The target is a PqqD family protein from Bacillus.

Target sequence: MTKYIRNPFVNSRVINNKFYISNHKQGYELNEVSKEIWVLLKNPTSINDITHYIIEEFDGDKDEISKDIEDFIIQLHSKELVDKV

Starting antibody Fv, numbered sequentially along each chain: VH: QVQLQQSGPGLVKPSQTLSLTCGISGDSLSSSSFRWNWLRQSPSRGLEWLGRTGGGSFGENDYAVSMKSRITINPDTSRNQFSLQLNSVTPEDTAVYYCARRGRIPNSPFRPAFDVWGRGTLVTVSS VL: QSVLTQPPSASGTPGQRVTISCSGSSSNIDVANVNWYQQVPGKPPKLLIYYNNERHSGVSDRFSGSKSGTSASLAISGLQSEDEADYYCEAYDLSLPGRVFGGGTKLTVL

This is the structural model for those sequences.
Amino acid sequence: MTKYIRNPFVNSRVINNKFYISNHKQGYELNEVSKEIWVLLKNPTSINDITHYIIEEFDGDKDEISKDIEDFIIQLHSKELVDKV
Amino acid sequence: QVQLQQSGPGLVKPSQTLSLTCGISGDSLSSSSFRWNWLRQSPSRGLEWLGRTGGGSFGENDYAVSMKSRITINPDTSRNQFSLQLNSVTPEDTAVYYCARRGRIPNSPFRPAFDVWGRGTLVTVSS
Amino acid sequence: QSVLTQPPSASGTPGQRVTISCSGSSSNIDVANVNWYQQVPGKPPKLLIYYNNERHSGVSDRFSGSKSGTSASLAISGLQSEDEADYYCEAYDLSLPGRVFGGGTKLTVL
Repeated sequence: MTKYIRNPFVNSRVINNKFYISNHKQGYELNEVSKEIWVLLKNPTSINDITHYIIEEFDGDKDEISKDIEDFIIQLHSKELVDKV
Repeated sequence: QVQLQQSGPGLVKPSQTLSLTCGISGDSLSSSSFRWNWLRQSPSRGLEWLGRTGGGSFGENDYAVSMKSRITINPDTSRNQFSLQLNSVTPEDTAVYYCARRGRIPNSPFRPAFDVWGRGTLVTVSS
Repeated sequence: QSVLTQPPSASGTPGQRVTISCSGSSSNIDVANVNWYQQVPGKPPKLLIYYNNERHSGVSDRFSGSKSGTSASLAISGLQSEDEADYYCEAYDLSLPGRVFGGGTKLTVL
């Protein structure tokens, strides 16, 4: 089962009550749900485990949440913000 | 304003099925903002989450892994209530059983907690 | 044996500050949010703190919550006799998976 973890060189900051992550090239604003996913990725975590957590901790449609999480993780990986383990 | 009324027998014989009901007043079982849960509390194991109903039209019931083989939670939208059935009980299932609402706190849209609880029902499993 | 560990008892005198700890792991408190409940004997639990440090409606500002790493803490300032109760922490655990509670802390006001 594929797991993902934060890239250790990505930094995070709170600026004007907004949460950002950045690498040496760019910064990215995360919304409240994306921030929670980022916290989970402190440890190697599968998309299935992320999805189950978000469904249990947040309101929303299971199928939409699952697709949104998969898309988000793929984007983070393509930008080298997270690594496959 | 939201209240949970529990009912069901307080004594169950070993190997039988424990059956409890939780009625909801001041809110709707079918609300997409809340999930409806069963928990129990005993001196030996403390508070335990047993399971919850699915969220409105969007999800399946979810049960604690330790309970999956024996537990059923049934929503009844026509009566605005939900039930717990726990099969094949033993004396170790003796506990105070609670129903509880979990969901969005008004001032915090993505931060659910168990904010409304029933009064509890002591269920004793004994011969 | 609870997944989240709390001291079984705590005590203080009126007016003092008391803290109650909740120790977890990398599969729960380190990454998930912590809620706290108060239980007066003979009554169901009552929500005090959710999302680590947010007070529920009607809860006195004498109650506060925090977390750091794999541990969370409930603090009660200006201790009063009515604070005598059992206190429970709660969080999601990714490894079970499922919701877990601490074993509870009985607070005595001396």

Every structure and outcome here is a computed prediction, and none comes from measurement.

## Step 1

VH R111 forms a salt bridge with target E32, and VL A32 rests against target Y53. Does binding rise after VH R111Q/VL A32V?

Prediction: Yes, it rises. VH Q111 gives up the salt bridge, lies against target D59 and makes a backbone-to-backbone hydrogen bond with target E57. VH P109 gains a similar bond with target D59. VL V32 stays on target Y53, where its larger nonpolar surface may fit better. Either substitution could be responsible, and both enter the working design.

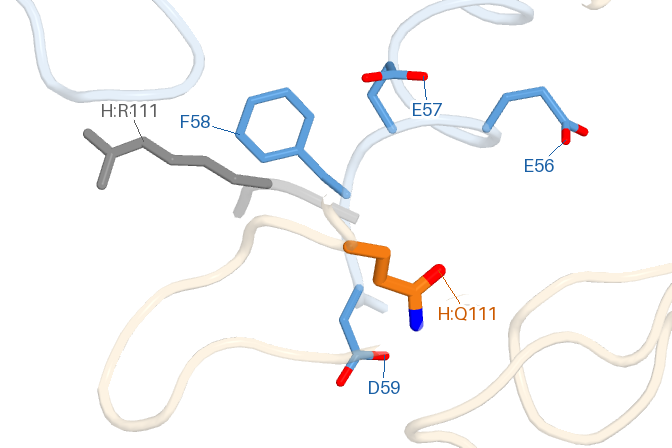
VH R111Q near target E56, E57, F58 and D59, with the old side chain gray, the new one orange and target residues blue. These views use one predicted model apiece and draw its polar contacts as dashes; the text goes by what most predictions agree on, which may be fewer bonds.

## Step 2

VH S33 grazes target D59, while VH F58 packs against it. Is VH S33T/F58S affinity-enhancing, affinity-reducing or affinity-neutral?

Prediction: Affinity-neutral. VH T33 touches and hydrogen-bonds to target D59, and VH S58 bonds to target D61. These polar contacts may only offset the lost aromatic packing. The working design is unchanged.

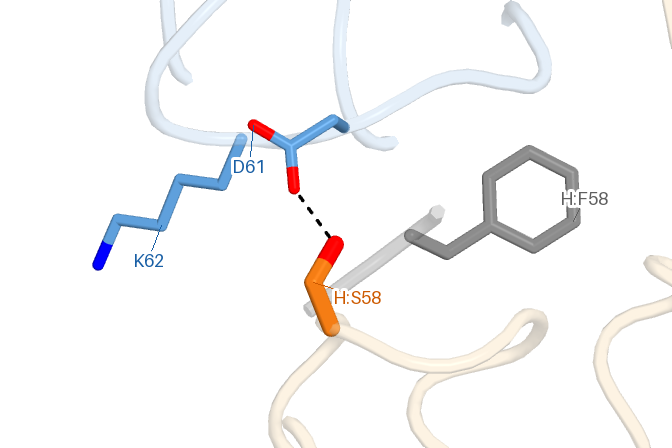
VH F58S beside target D61 and K62.

## Step 3

VH F58 leans on target D59. VL Y92 hydrogen-bonds to target H52 and sits against H52, Y53 and E56. Does VH F58W/VL Y92F make the binder stickier?

Prediction: No, less sticky. VH W58 spreads over target I55, F58, D59, G60, K62 and I65, while VL F92 keeps the packing but loses the hydrogen bond. The missing hydroxyl may be the cost, or tryptophan may fit poorly despite its reach. Neither is kept.

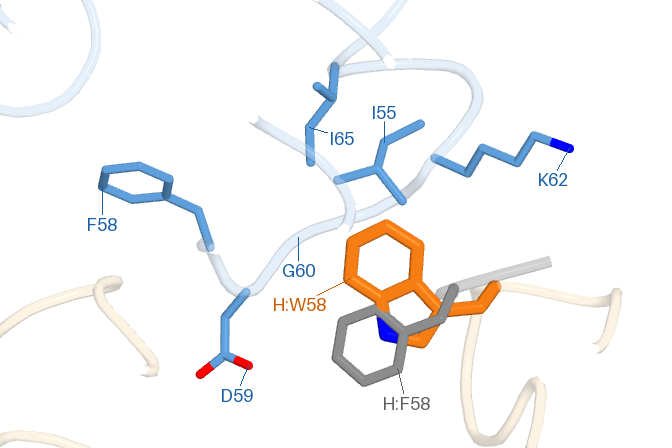
VH F58W among target I55, F58, D59, G60, K62 and I65.

## Step 4

VH S57 touches target D61 and hydrogen-bonds to the target backbone at G60 and K62. VL Y92 lies on target H52, Y53 and E56. Could VH S57N/VL Y92R weaken the interaction?

Prediction: Yes, it likely weakens it greatly. The variant cannot be placed reliably on the target, so its contacts are unknown. Arginine may be a poor replacement for the packed ring, and asparagine may crowd the serine's site. The pair is discarded.

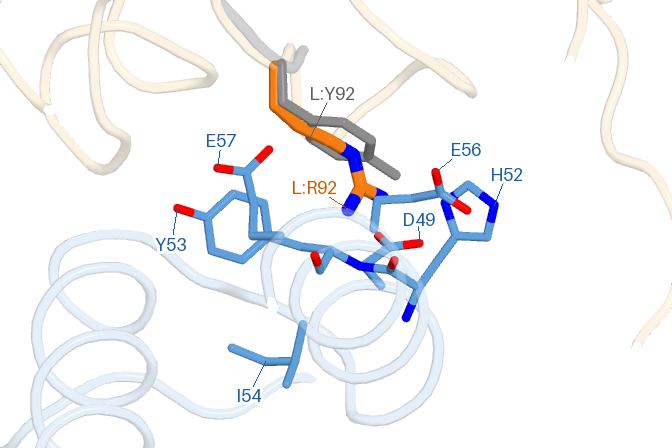
VL Y92R overlaid on the earlier pose, with target D49, H52, Y53, I54, E56 and E57.

## Step 5

VH L29 has no lasting target contact. VH P109 packs against target F58 and shares a backbone hydrogen bond with target D59. Up, down or flat: binding after VH L29I/P109R?

Prediction: Down. Neither new residue engages the target. CDR-H3 contacts shift toward VH R104 and I105, while VH F110 leaves target F58 and VH Q111 leaves target E57 and D59. Proline may be holding this version of the loop in a useful shape. The working design stands.

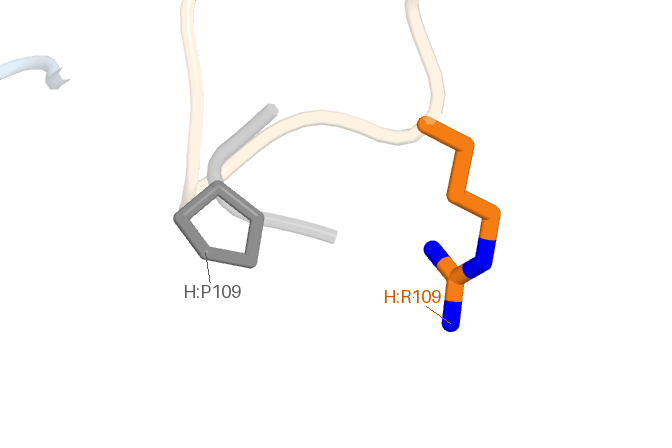
VH P109R, with no target residue close enough to draw.

## Step 6

VH F58 contacts target D59, and VH S108 only brushes target E32. Judge the VH F58S/S108N variant: does binding drop?

Prediction: Yes, it drops sharply. Neither replacement holds a contact, and VH P109 and Q111 lose their backbone bonds to the target. Since VH F58S is tolerated in step 2, a disturbance of CDR-H3 by S108N seems the likelier cause, though it is not tested alone. The variant is set aside.

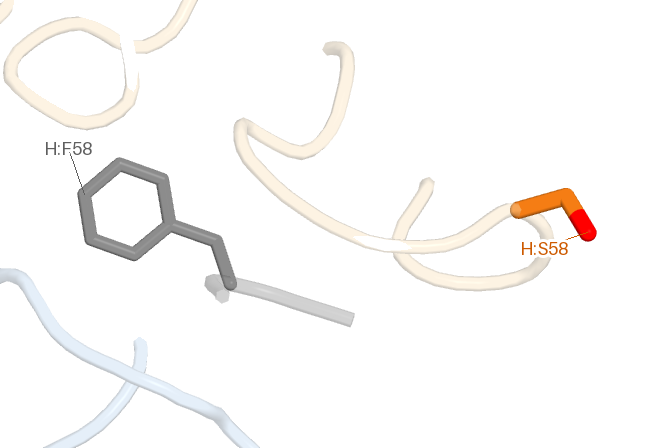
VH F58S, with no target residue within drawing range.

## Step 7

VH S108 skims target E32, and VH P109 engages target F58 and D59. Does binding rise after VH S108A/P109S?

Prediction: No, it falls steeply. Neither new side chain settles on the target, and the CDR-H3 contacts rearrange as in step 5. This again suggests that loop shape matters, with the change at VH 108 perhaps adding to the damage. Both original residues stay.

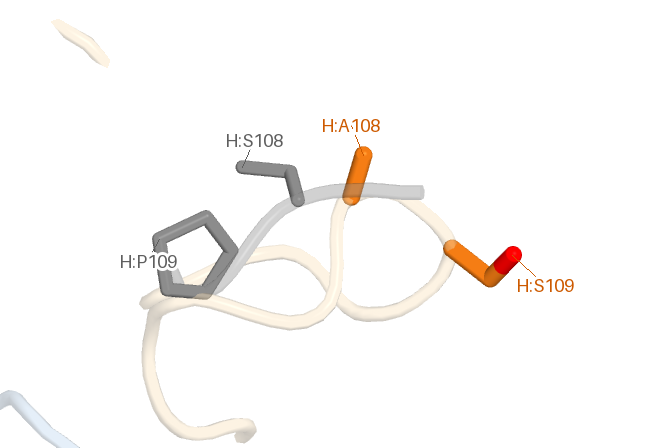
VH S108A/P109S, with no target residue near enough to show.

## Step 8

VH S57 fits against target G60, D61 and K62, and VL L94 makes a nonpolar contact with target L40. Is VH S57H/VL L94H affinity-enhancing, affinity-reducing or affinity-neutral?

Prediction: Strongly affinity-reducing. No dependable bound arrangement emerges, so contacts cannot explain the result. Histidine could be too bulky at VH 57, too polar at VL 94, or both. Neither is adopted.

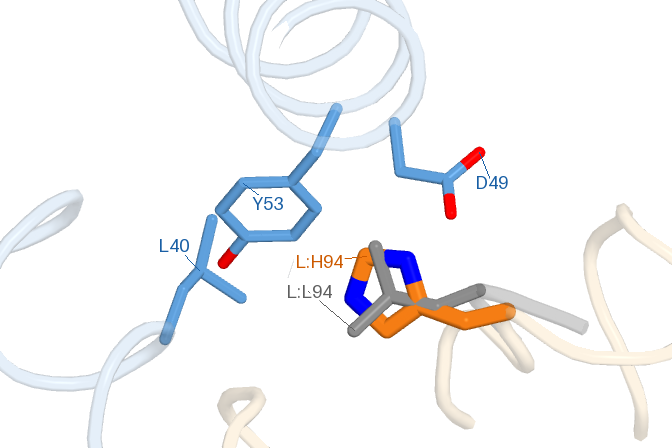
VL L94H with target L40, D49 and Y53.

## Step 9

VH G59 scarcely reaches target K62. VL D30 packs against target K42 and forms a salt bridge with it. Does VH G59D/VL D30N make the binder stickier?

Prediction: No, far less sticky. VH D59 meets target K62 without forming a salt bridge. VL N30 still touches target K42 and hydrogen-bonds to target N43, but the charge pairing is gone. That loss, or the loss of glycine's backbone freedom, may explain the decline. The working design stays as it is.

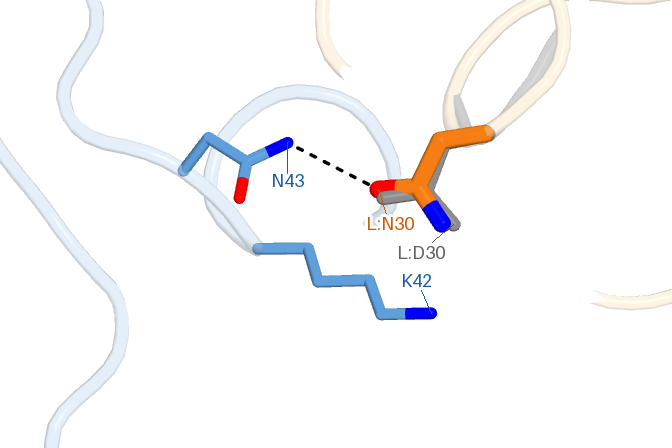
VL D30N next to target K42 and N43.

## Step 10

VH F110 lies against target F58, and VL P97 against target H52. Could VH F110R/VL P97H weaken the interaction?

Prediction: Unlikely; it should strengthen it. VH R110 forms salt bridges with target E32 and E57. VL H97 keeps the contact with target H52 and adds a hydrogen bond to target D49. Both plausibly suit this acidic surface, outweighing losses that include VH P109's hold on target F58 and D59. Both substitutions join the working design.

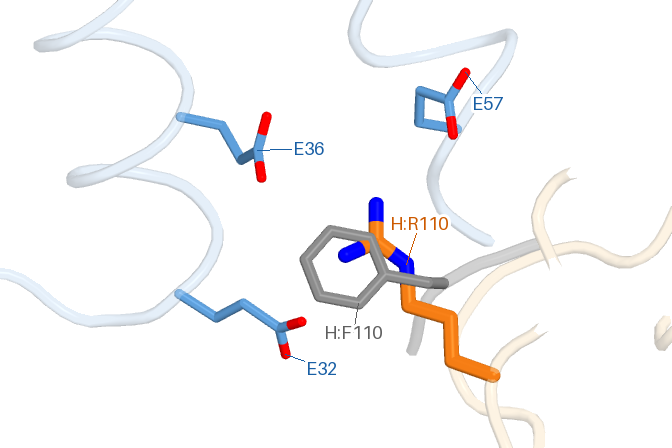
VH F110R with target E32, E36 and E57.

## Step 11

Neither VH S30 nor VH P109 has a stable target contact in the working design. Up, down or flat: binding after VH S30T/P109R?

Prediction: Flat. The replacements make no stable contact either. The contrast with step 5 suggests that proline matters less once it has left the interface, although the accompanying substitution also differs. Neither is carried forward.

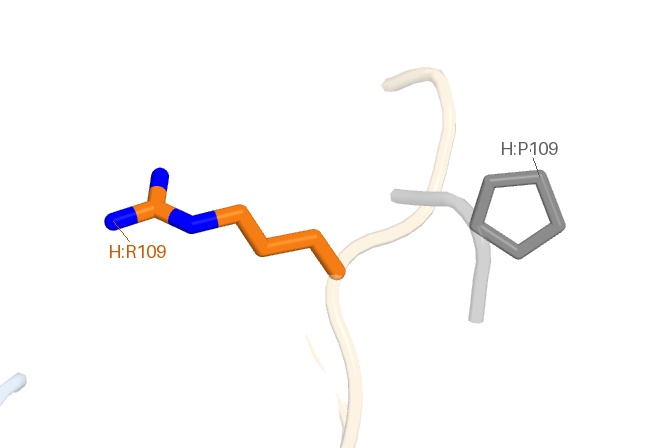
VH P109R, with no target residue nearby to draw.

## Step 12

VH F58 and VL D93 both lack a persistent target contact at this stage. Judge the VH F58S/VL D93E variant: does binding drop?

Prediction: No, it climbs. The new residues also lack persistent contacts, so no direct interaction explains the gain. Elsewhere, VH R35 packs against target E56, VL Y92 bonds to the backbone of target Y53, and VL L94 reaches target D49. The loops may simply seat better. Both substitutions pass into the working design.

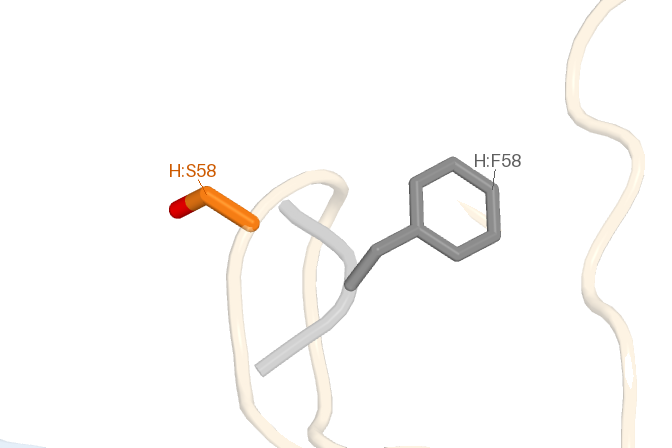
VH F58S, with no target residue close enough to appear.

## Step 13

VH R102 forms a salt bridge with target E57. VL Y92 hydrogen-bonds to the backbone of target H52 and Y53 and rests on target Y53 and E56. Does binding rise after VH R102T/VL Y92L?

Prediction: No, it falls. VH T102 loses touch with the target, and VL L92 retains the packing without the hydrogen bonds. Gains elsewhere, including a salt bridge from VH R110 to target E32, apparently cannot replace these polar anchors. The pair is not kept.

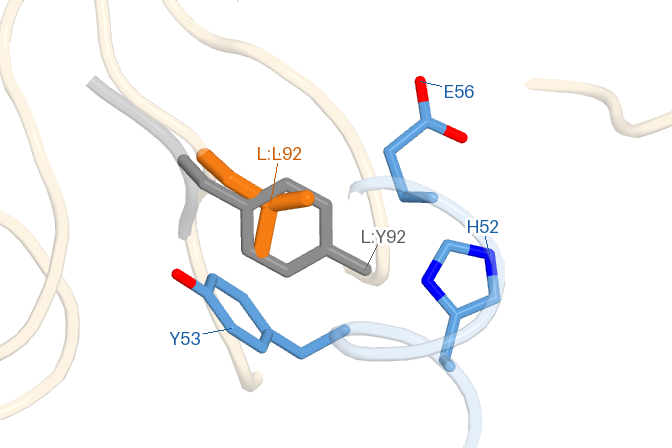
VL Y92L against target H52, Y53 and E56.

## Step 14

VL S26 touches target N43 and bonds to it through a backbone hydrogen bond. VL L94 nestles among target L40, D49 and Y53. Is VL S26D/L94Y affinity-enhancing, affinity-reducing or affinity-neutral?

Prediction: Affinity-reducing, by a large margin. VL D26 keeps the bond but not the packing, and VL Y94 meets the same residues as leucine. However, VH R35 loses its salt bridge and packing with target E56, and VL V31 leaves target V39. The larger ring may displace the binder, though the added charge could also contribute. Both are rejected.

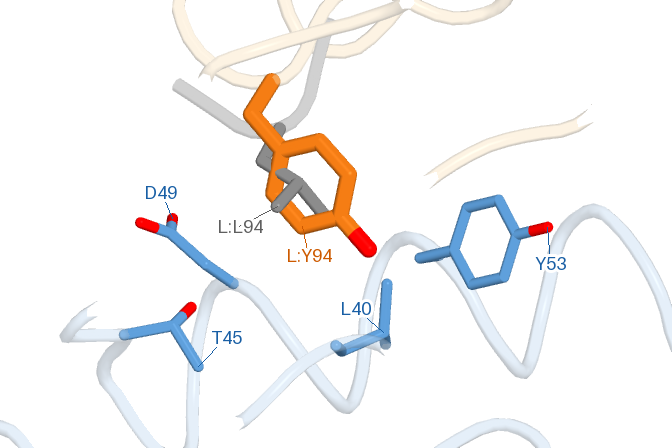
VL L94Y among target L40, T45, D49 and Y53.

## Step 15

VH R35 hydrogen-bonds to the backbone of target I55 and E56 and forms a salt bridge with E56. VH R102 pairs with target E57. Does VH R35I/R102H make the binder stickier?

Prediction: No, less sticky. VH I35 only grazes target E56, and VH H102 holds no contact. These shorter side chains probably lack the reach and positive charge that suit the glutamates. Both arginines remain.

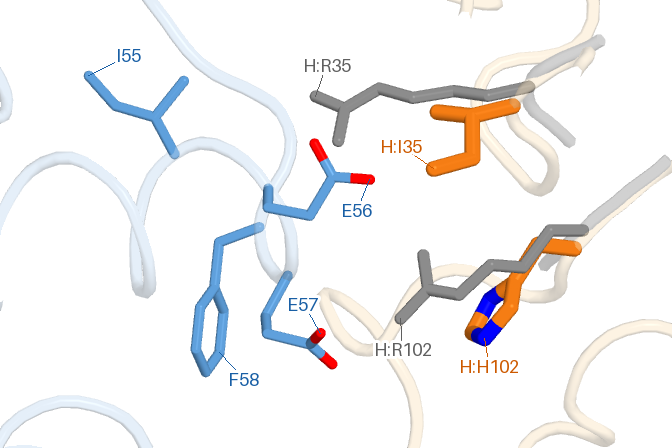
VH R35I/R102H with target I55, E56, E57 and F58.

## What the predictions favor

The best design carries VH F58S/F110R/R111Q and VL A32V/D93E/P97H, from steps 1, 10 and 12. It is predicted to bind far better than the starting antibody, with a confidently modelled interface.

Final sequence: VH: QVQLQQSGPGLVKPSQTLSLTCGISGDSLSSSSFRWNWLRQSPSRGLEWLGRTGGGSSGENDYAVSMKSRITINPDTSRNQFSLQLNSVTPEDTAVYYCARRGRIPNSPRQPAFDVWGRGTLVTVSS VL: QSVLTQPPSASGTPGQRVTISCSGSSSNIDVVNVNWYQQVPGKPPKLLIYYNNERHSGVSDRFSGSKSGTSASLAISGLQSEDEADYYCEAYELSLHGRVFGGGTKLTVL

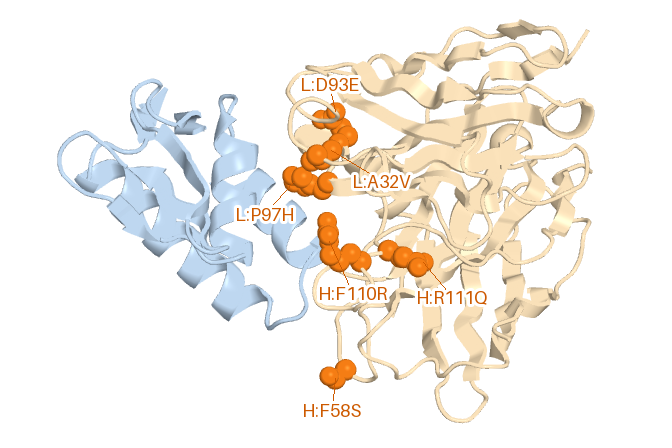
The final complex, with the target pale blue, the binder pale orange and side chains that differ from the start as orange spheres.

The predictions favor long, positive side chains facing target E56 and E57: VH R35 and R52 pair with the former, and VH R102 and VL R99 with the latter. VH R110 also arrives with an improvement, but its salt bridges do not persist in the final model.

Around target D49, H52 and Y53, they favor rings that both pack and hydrogen-bond, as VL Y92 and H97 do. Modest aliphatic side chains, VL V31, V32 and L94, cover target V39, L40 and Y53. Nearby, acidic VL D30 complements target K42, and small VL S26 fits against target N43.

The predictions argue against removing the arginines at VH 35 and 102, the tyrosine at VL 92 or the charge at VL 30. They also discourage enlarging VH S57, placing rings at VL 94, and altering VH S108 or P109 while that stretch of CDR-H3 engages the target. Because every step changes a pair of residues, each of these preferences remains an inference.